User: How can a nanobody grip a surface where charged side chains lie among small nonpolar patches and exposed backbone? The target is a thioredoxin-dependent peroxiredoxin from Sutterellaceae.

Target: MTDGRDLKAGDKAPDFELMTDAGESVRLSELRGHKVILYFYPEDNTPGCTAQAQDFRDTIKDFKALGYSIYGVSNDNQASHCDFRDRYKLTFPLLCDTDRTVSNLYGVMTEQVKDGKPRIRIERSTFVIDENGVLTHVLRNVVARVHVGELLKLLSGKDA

Starting nanobody: EVQLLESGGGLVQAGDSLRLSCAASGRTFSLFAVGWFRQAPGKEREFVAAIRPKNGRTYYADSVKGRFTISRDNAKNTVYLQMNSLKPEDTAIYYCAADTAYGVEGYKLADLMDYWGQGTQVTVSS

Here is the predicted structure of the unmutated complex.
């Protein structure tokens, strides 16, 4: 069907179901009627991923005022996500994409070579999804330390 | 959009029980974490209890553990707060609130709840 790398604004966001750090499943299609920010990050408890998560935590009220709920996705398991949330007092769900099925579905996996070995990395990306499950923004290869502020500015201009 | 309506408040004596109801109208109530908050005169709104939408896990403020029980009936789009062994200190306006965020810290923080009811008064006389 659609290659995740070809996802663009106007496309229907691919449906999925993942477990949260709180031990409940979230299915994207169940979130109709709500705006969603779905962001993918490489790994819990690393410097860039931590900075980005803290920025979302610190601005979550602003996103909620615009009608958005925030969901973070990585291939870390529930125990790792729980630790990450507890350590940094995160206030939004973390989704456990442990087999990378959803990362592949959204086209955010890249192959890189490190120390002479191939490895799969998660491309830091954000997908903005409207109340009808339609992508309004597809933001790939974002810069961890500035992205959340830039995203908030971008989305604030749409509340006219 | 979700609208929440609390009911079941009233005047009771210390030691009595009351059951509060939070009826929801609108979209898929079964996807919301629902919490109860309360506000006594001159005090900040404080967390009382919450229940998660799917696994049914419950959370309580220390001041109400063992006395209050939160439950939900998704067929009726309603959440209940059973309040036993009531004390004068439980006197407050009780608010139902709902949020689609799944973080434990989120629904304990009043500022992060998406929807609020108008509140129901509970008065416990000594």
């Amino acid at each position: 069907m659609t290659d995740g790398r070809d996802l663009k604004a106007g496309d229907k966001a691919p449906d999925f179901e993942l477990m949260t750090d709180a031990g409940e499943s979230v299915r994207l299609s169940e979130l109709r009627g709500h705006k969603v920010i779905l962001y993918f990050y490489p790994e819990d408890n690393t410097p860039g991923c931590t900075a980005q998560a803290q920025d979302f935590r610190d601005t979550i009220k602003d996103f909620k005022a615009l009608g958005y709920s925030i969901y973070g996705v990585s291939n870390d398991n529930q125990a790792s996500h729980c630790d990450f949330r507890d350590r940094y007092k995160l206030t939004f769900p973390l989704l456990c994409d442990t087999d990378r099925t959803v990362s592949n579905l959204y086209g955010v996996m890249t192959e890189q070579v490190k120390d002479g070995k191939p490895r799969i990395r998660i491309e830091r990306s954000t997908f903005v999804i409207d109340e009808n499950g339609v992508l309004t923004h597809v933001l790939r290869n974002v810069v961890a330390r500035v992205h959340v502020g830039e995203l908030l500015k971008l989305l604030s201009g749409k509340d006219a | 959009e979700v609208q929440l309506l609390e009911s079941g408040g009233g005047l009771v004596q210390a030691g009595d029980s009351l059951r509060l109801s939070c009826a929801a109208s609108g979209r898929t109530f079964s996807l919301f974490a629902v919490g109860w908050f309360r506000q006594a005169p001159g005090k900040e709104r404080e967390f009382v209890a919450a229940i998660r939408p799917k696994n049914g896990r419950t959370y309580y403020a220390d001041s109400v553990k063992g006395r209050f029980t939160i439950s939900r009936d998704n067929a009726k789009n309603t959440v209940y707060l059973q309040m036993n062994s009531l004390k004068p200190e439980d006197t407050a306006i009780y608010y139902c609130a709902a949020d689609t965020a799944y973080g434990v810290e989120g629904y304990k923080l009043a500022d992060l709840m998406d929807y609020w009811g108008q509140g129901t008064q509970v008065t416990v006389s000594s």

Expert: It has to repay the cost of stripping water from polar groups by offering them well-placed partners. All structures and binding outcomes here are model predictions, not measurements. Numbering is sequential along each chain, and each step replaces nanobody residues in the baseline, the best design so far.

User: What does Arg52 to Gly do in CDR2?

Expert: It ranks far worse. Arg52 lies against target Ala22 and forms a salt bridge with target Glu24. Glycine can do neither, and the model finds no reliable pose, suggesting that this side chain anchors the loop.

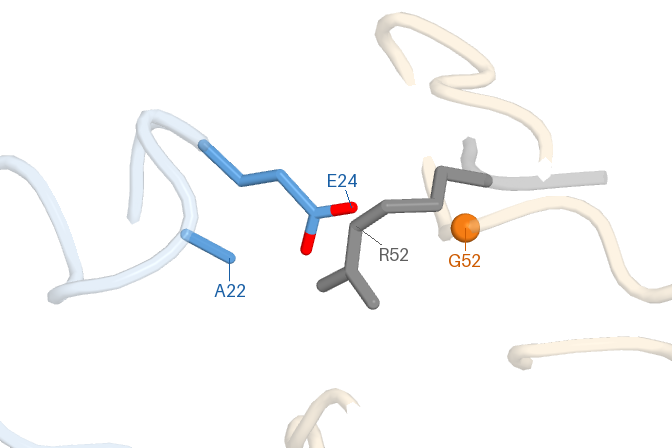
Arg52 to Gly near target Ala22 and Glu24, with old side chains gray, new ones orange and target residues blue. These views use one predicted model apiece and draw its polar contacts as dashes; the discussion ignores those that don't recur across predictions.

User: How about Leu31 to Pro, Pro53 to Glu, Arg57 to Lys and Tyr102 to Gly?

Expert: That scores far below the baseline, with no dependable pose. Tyr102's cover over target Val26, Tyr71 and Pro93 is removed, and Glu53 may repel target Glu24, but the four effects cannot be separated.

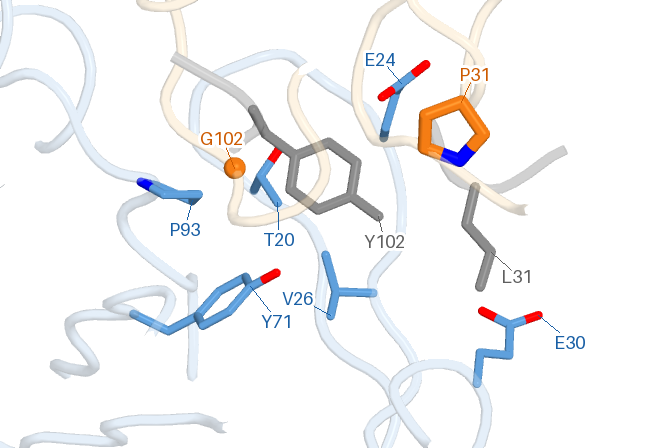
Tyr102 to Gly and Leu31 to Pro, overlaid on the baseline pose near target Val26, Glu30, Tyr71 and Pro93.

User: And Asp114 to Glu in CDR3?

Expert: It ranks better and becomes the baseline. The longer acid gives up a salt bridge with target Lys64 and only grazes target His34, while nanobody Glu105 gains packing against target Arg85. These contacts do not clearly explain the improvement.

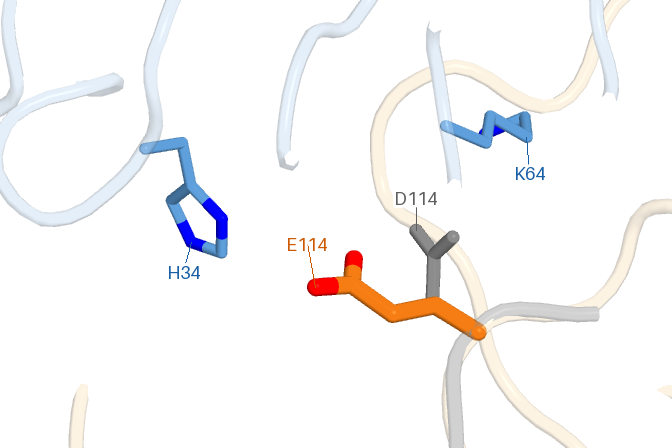
Asp114 to Glu with target His34 and Lys64.

User: What happens with Pro53 to Arg?

Expert: By the model, it is much less likely to bind. Proline rests on target Glu24, whereas arginine hydrogen-bonds to target Glu24 and Ser25 and pairs with target Glu30. Nanobody Lys54 already serves those partners in the baseline, so arginine may add little while sacrificing proline's rigidity.

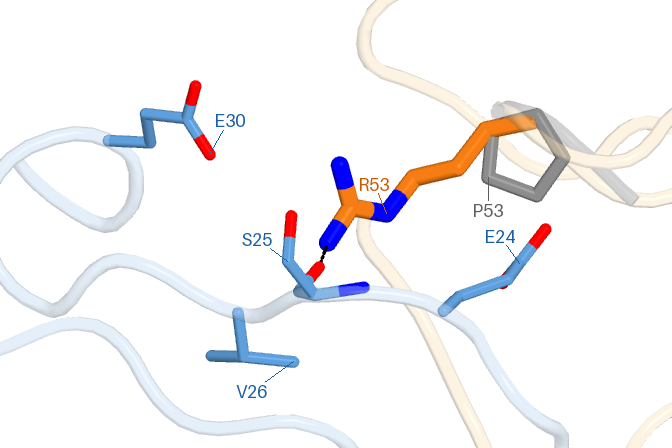
Pro53 to Arg with target Glu24, Ser25 and Glu30.

User: Take Leu31 to Asn, Pro53 to Tyr, Gly103 to Tyr and Glu105 to His.

Expert: The set ranks far lower, and its placement is uncertain. Glu105 has been lying along target Arg85 and Lys89 to Thr91, with Gly103 skimming target Thr91 to Pro93. The new rings may crowd the interface, though no single cause is isolated.

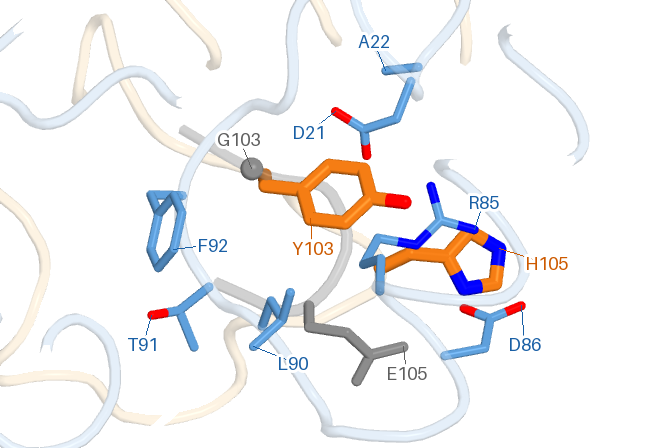
Glu105 to His and Gly103 to Tyr, overlaid on the baseline pose near target Arg85, Thr91 and Phe92.

User: What of Arg52 to Lys, Ala101 to Asn, Gly103 to Met and Glu105 to Trp?

Expert: This is far inferior by the score, and no convincing pose emerges. Lysine keeps the charge facing target Glu24 but lacks arginine's forked tip. The other three add bulk, including where Ala101 fits against target Ser69 and Tyr71. Any could contribute.

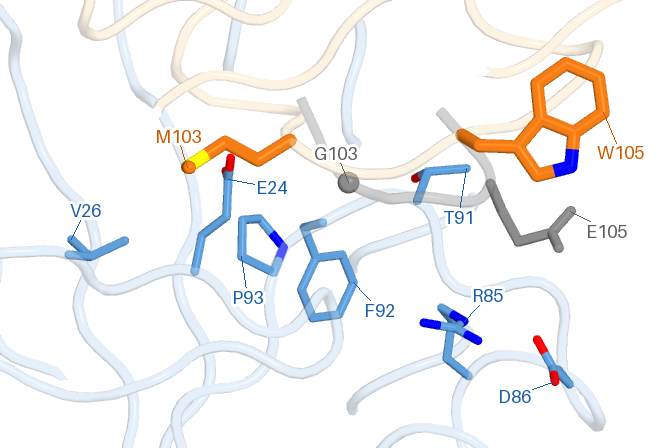
Glu105 to Trp and Gly103 to Met, overlaid on the baseline pose near target Arg85, Thr91 and Pro93.

User: How do Thr28 to Glu, Phe32 to Arg, Gly103 to Ala and Asp111 to Asn fare?

Expert: They rank worse, and the pose shifts. Glu28 gains a hydrogen bond to target His34, but neutral Asn111 touches target Lys61 without the former salt bridge, and Glu105 leaves target Lys89. The lost charge pair is one plausible cost.

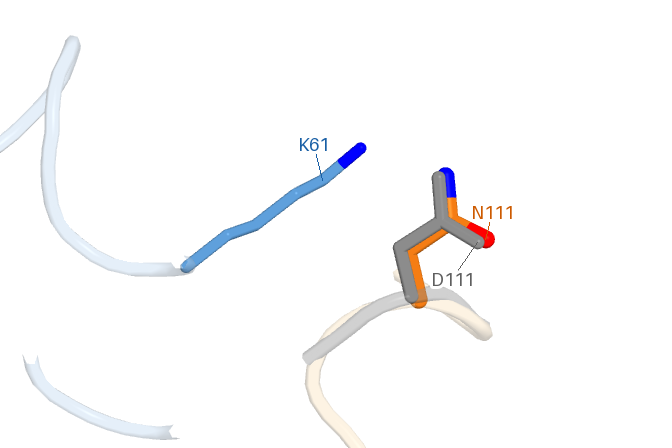
Asp111 to Asn with target Lys61.

User: What about Leu31 to Ile with Thr100 to His?

Expert: The pair scores above the baseline and is carried forward. Ile31 packs against target Glu30 as leucine does. Thr100 only brushes the surface, whereas histidine's polar ring reaches target His34 and Ser69 and hydrogen-bonds to both. Nanobody Arg27 also meets target Gly33. Histidine looks the likelier contributor, but is not tested alone.

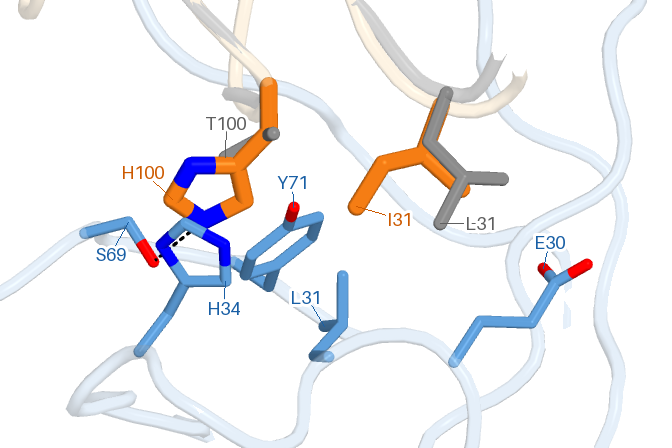
Thr100 to His and Leu31 to Ile with target Glu30, His34 and Ser69.

User: Consider Arg52 to Tyr, Pro53 to Met, Asn55 to Asp and Gly103 to Pro.

Expert: They rank far worse, leaving the model without a trustworthy pose. Target Glu24 loses its arginine partner and faces an acid in place of its hydrogen-bonding partner Asn55, a probable mismatch.

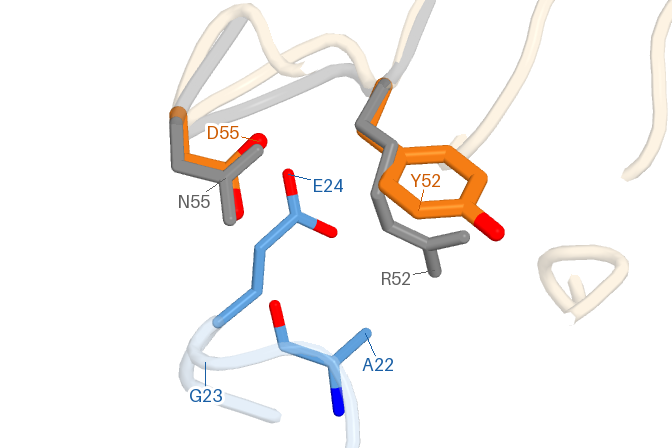
Asn55 to Asp and Arg52 to Tyr, overlaid on the baseline pose near target Ala22, Gly23 and Glu24.

User: And Phe32 to Gln, Val34 to Met, Tyr102 to Val and Gly103 to Ser?

Expert: This combination is superior by the score, so it becomes the baseline. Ser103 settles against target Arg85, Thr91 and Phe92, bonding to the backbones of target Leu90 and Thr91. A small polar residue seems suited to that exposed main chain, although credit belongs to the set. Tyr102 has no steady contact by this stage, and valine makes only light ones. Gln32 loses the packing on target His34, and Met34 makes no lasting contact.

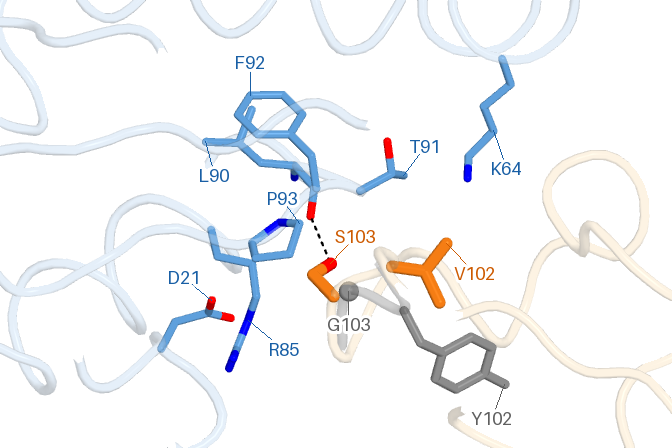
Gly103 to Ser and Tyr102 to Val with target Arg85, Leu90, Thr91 and Phe92.

User: What comes of Arg52 to Asn with Lys54 to Asp?

Expert: It scores far below the baseline. Asn52 still hydrogen-bonds to target Glu24, but the salt bridges to target Glu24 and Glu30 both vanish, and Asp54 hardly reaches the surface. This acidic patch appears to need positive charge.

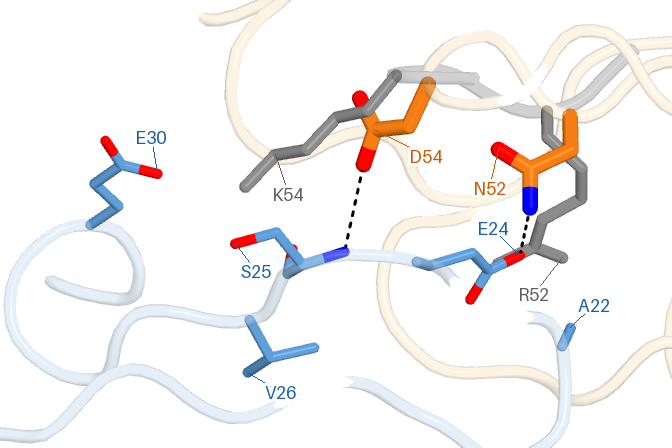
Lys54 to Asp and Arg52 to Asn with target Glu24, Ser25 and Glu30.

User: How about Ile31 to Val with Asp99 to Thr?

Expert: The model rates it much less likely to bind and cannot place it with confidence. Valine offers target Glu30 less surface, and threonine cannot keep Asp99's salt bridge to target Lys64, perhaps the greater loss.

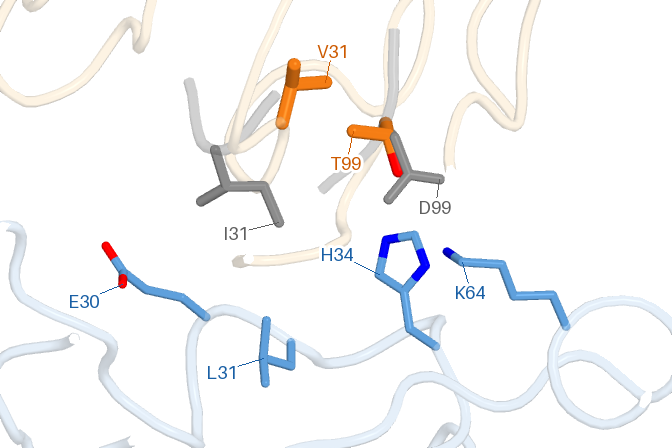
Ile31 to Val and Asp99 to Thr, overlaid on the baseline pose near target Glu30 and Lys64.

User: What does Arg27 to Lys do in CDR1?

Expert: It ranks far lower. Arg27 only grazes target Arg32 and Gly33, and lysine makes no steady contact, which hardly explains the drop. CDR2 also loses contacts with target Gly23 and Glu24, so the effect may be indirect.

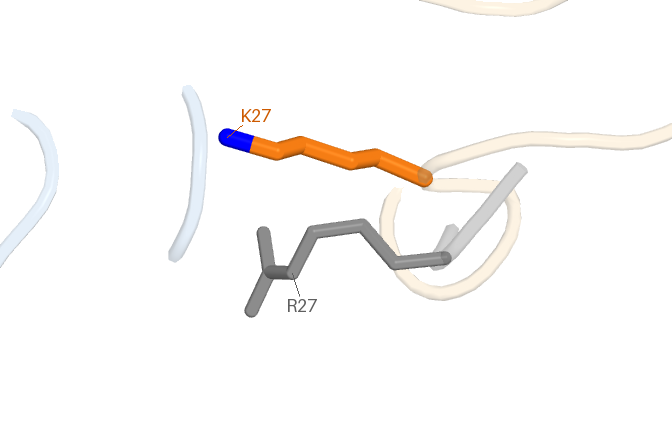
Arg27 to Lys, with the old binder laid onto the new pose and no target residue close enough to draw.

User: Take Ser30 to Arg, His100 to Thr, Gly106 to Ala and Leu112 to Met.

Expert: The result is far inferior by the score, with no reliable pose. His100, which bonds to target Ser69, is removed, and flexible methionine may fit less well than leucine against target Ile60, Lys61 and Thr91. Individual costs remain unknown.

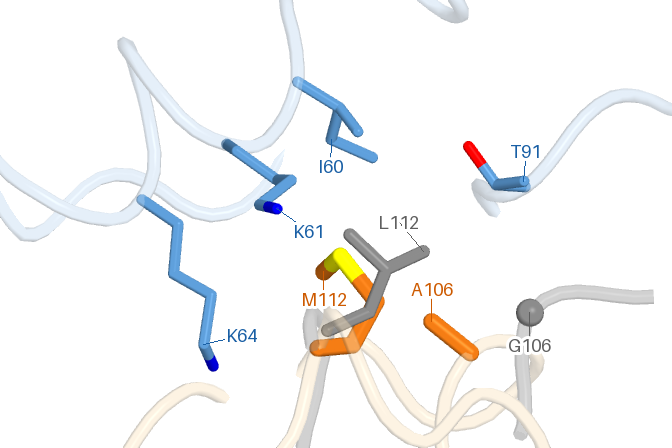
Leu112 to Met and Gly106 to Ala with target Ile60, Lys61 and Thr91.

User: And Ala101 to Ser?

Expert: It ranks far worse. Serine trades alanine's packing on target Tyr71 for hydrogen bonds to target Lys64 and Ser69, while CDR2 loses contacts with target Gly23 and Glu24. A methyl group may suit the aromatic ring better than a hydroxyl that must shed water.

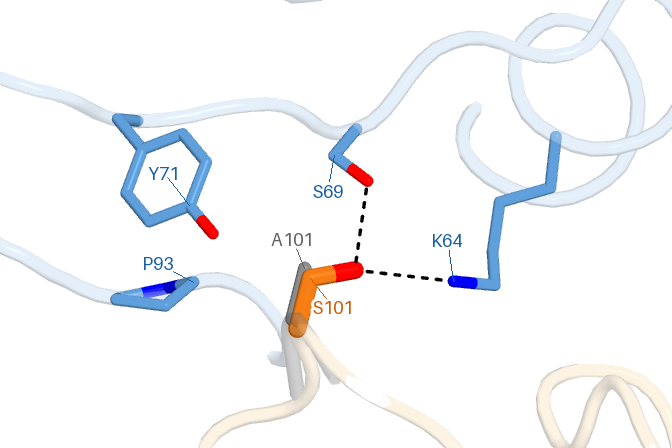
Ala101 to Ser with target Lys64, Ser69 and Tyr71.

User: What of Ile31 to Val, Asn55 to Arg, Arg57 to Ile and Ser103 to Pro?

Expert: They score far below the baseline. Pro103 keeps serine's packing but, lacking a hydroxyl and an amide hydrogen, loses the bonds to target Leu90 and Thr91. Arg55 drops those to target Gly23 and Glu24. Both losses plausibly matter.

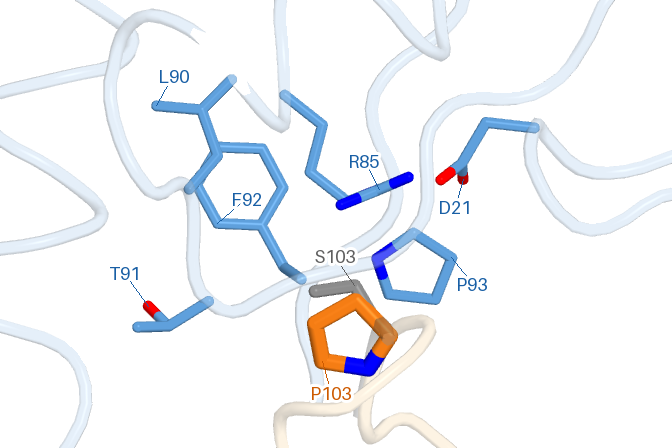
Ser103 to Pro with target Arg85, Leu90, Thr91 and Phe92.

User: How do Ile31 to Tyr, Lys54 to Ser, Asn55 to Ser and Ser103 to Tyr fare?

Expert: They rank far lower, without a credible pose. Ser54 cannot form lysine's salt bridge with target Glu30, and tyrosine may be too large for Ser103's niche, though neither is tested alone.

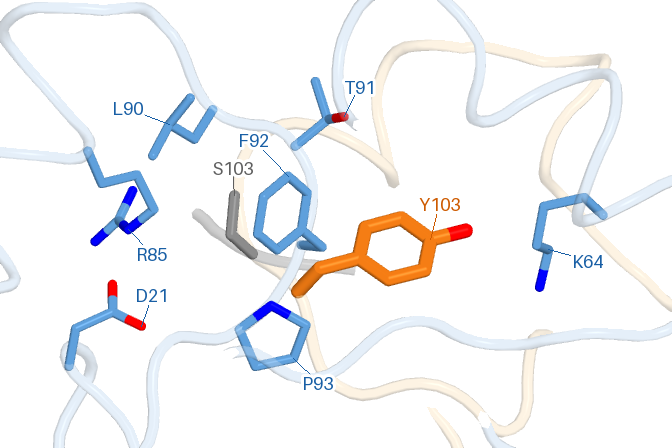
Ser103 to Tyr with target Arg85, Leu90, Thr91 and Phe92.

User: Which design is best overall?

Expert: The one carrying Ile31, Gln32, Met34, His100, Val102, Ser103 and Glu114. It ranks far better than the start, and its predicted interface is confident.

Final nanobody: EVQLLESGGGLVQAGDSLRLSCAASGRTFSIQAMGWFRQAPGKEREFVAAIRPKNGRTYYADSVKGRFTISRDNAKNTVYLQMNSLKPEDTAIYYCAADHAVSVEGYKLADLMEYWGQGTQVTVSS

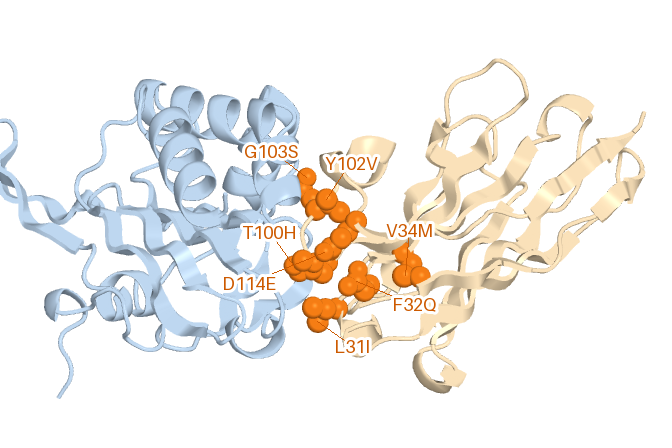
The final complex, with the target pale blue, the binder pale orange and side chains that differ from the start as orange spheres.

User: What does this target want from a binder?

Expert: The predictions favor positive Arg52 and Lys54 facing target Glu24 and Glu30, supported by rigid Pro53 and hydrogen-bonding Asn55. In CDR3 they favor acidic Asp99 and Asp111 opposite target Lys64 and Lys61, a polar ring at 100 reaching target Ser69, and a small polar residue at 103 for the target backbone at Leu90 and Thr91. Nonpolar packing comes from Ile31, Ala101 and Leu112. Several of these preferences rest on grouped replacements.

They disfavor removing CDR2's positive charges, replacing Pro53 or Arg27, making position 101 polar and, less certainly, adding bulk at 103. Extra hydrogen bonds or salt bridges alone do not ensure better predicted binding.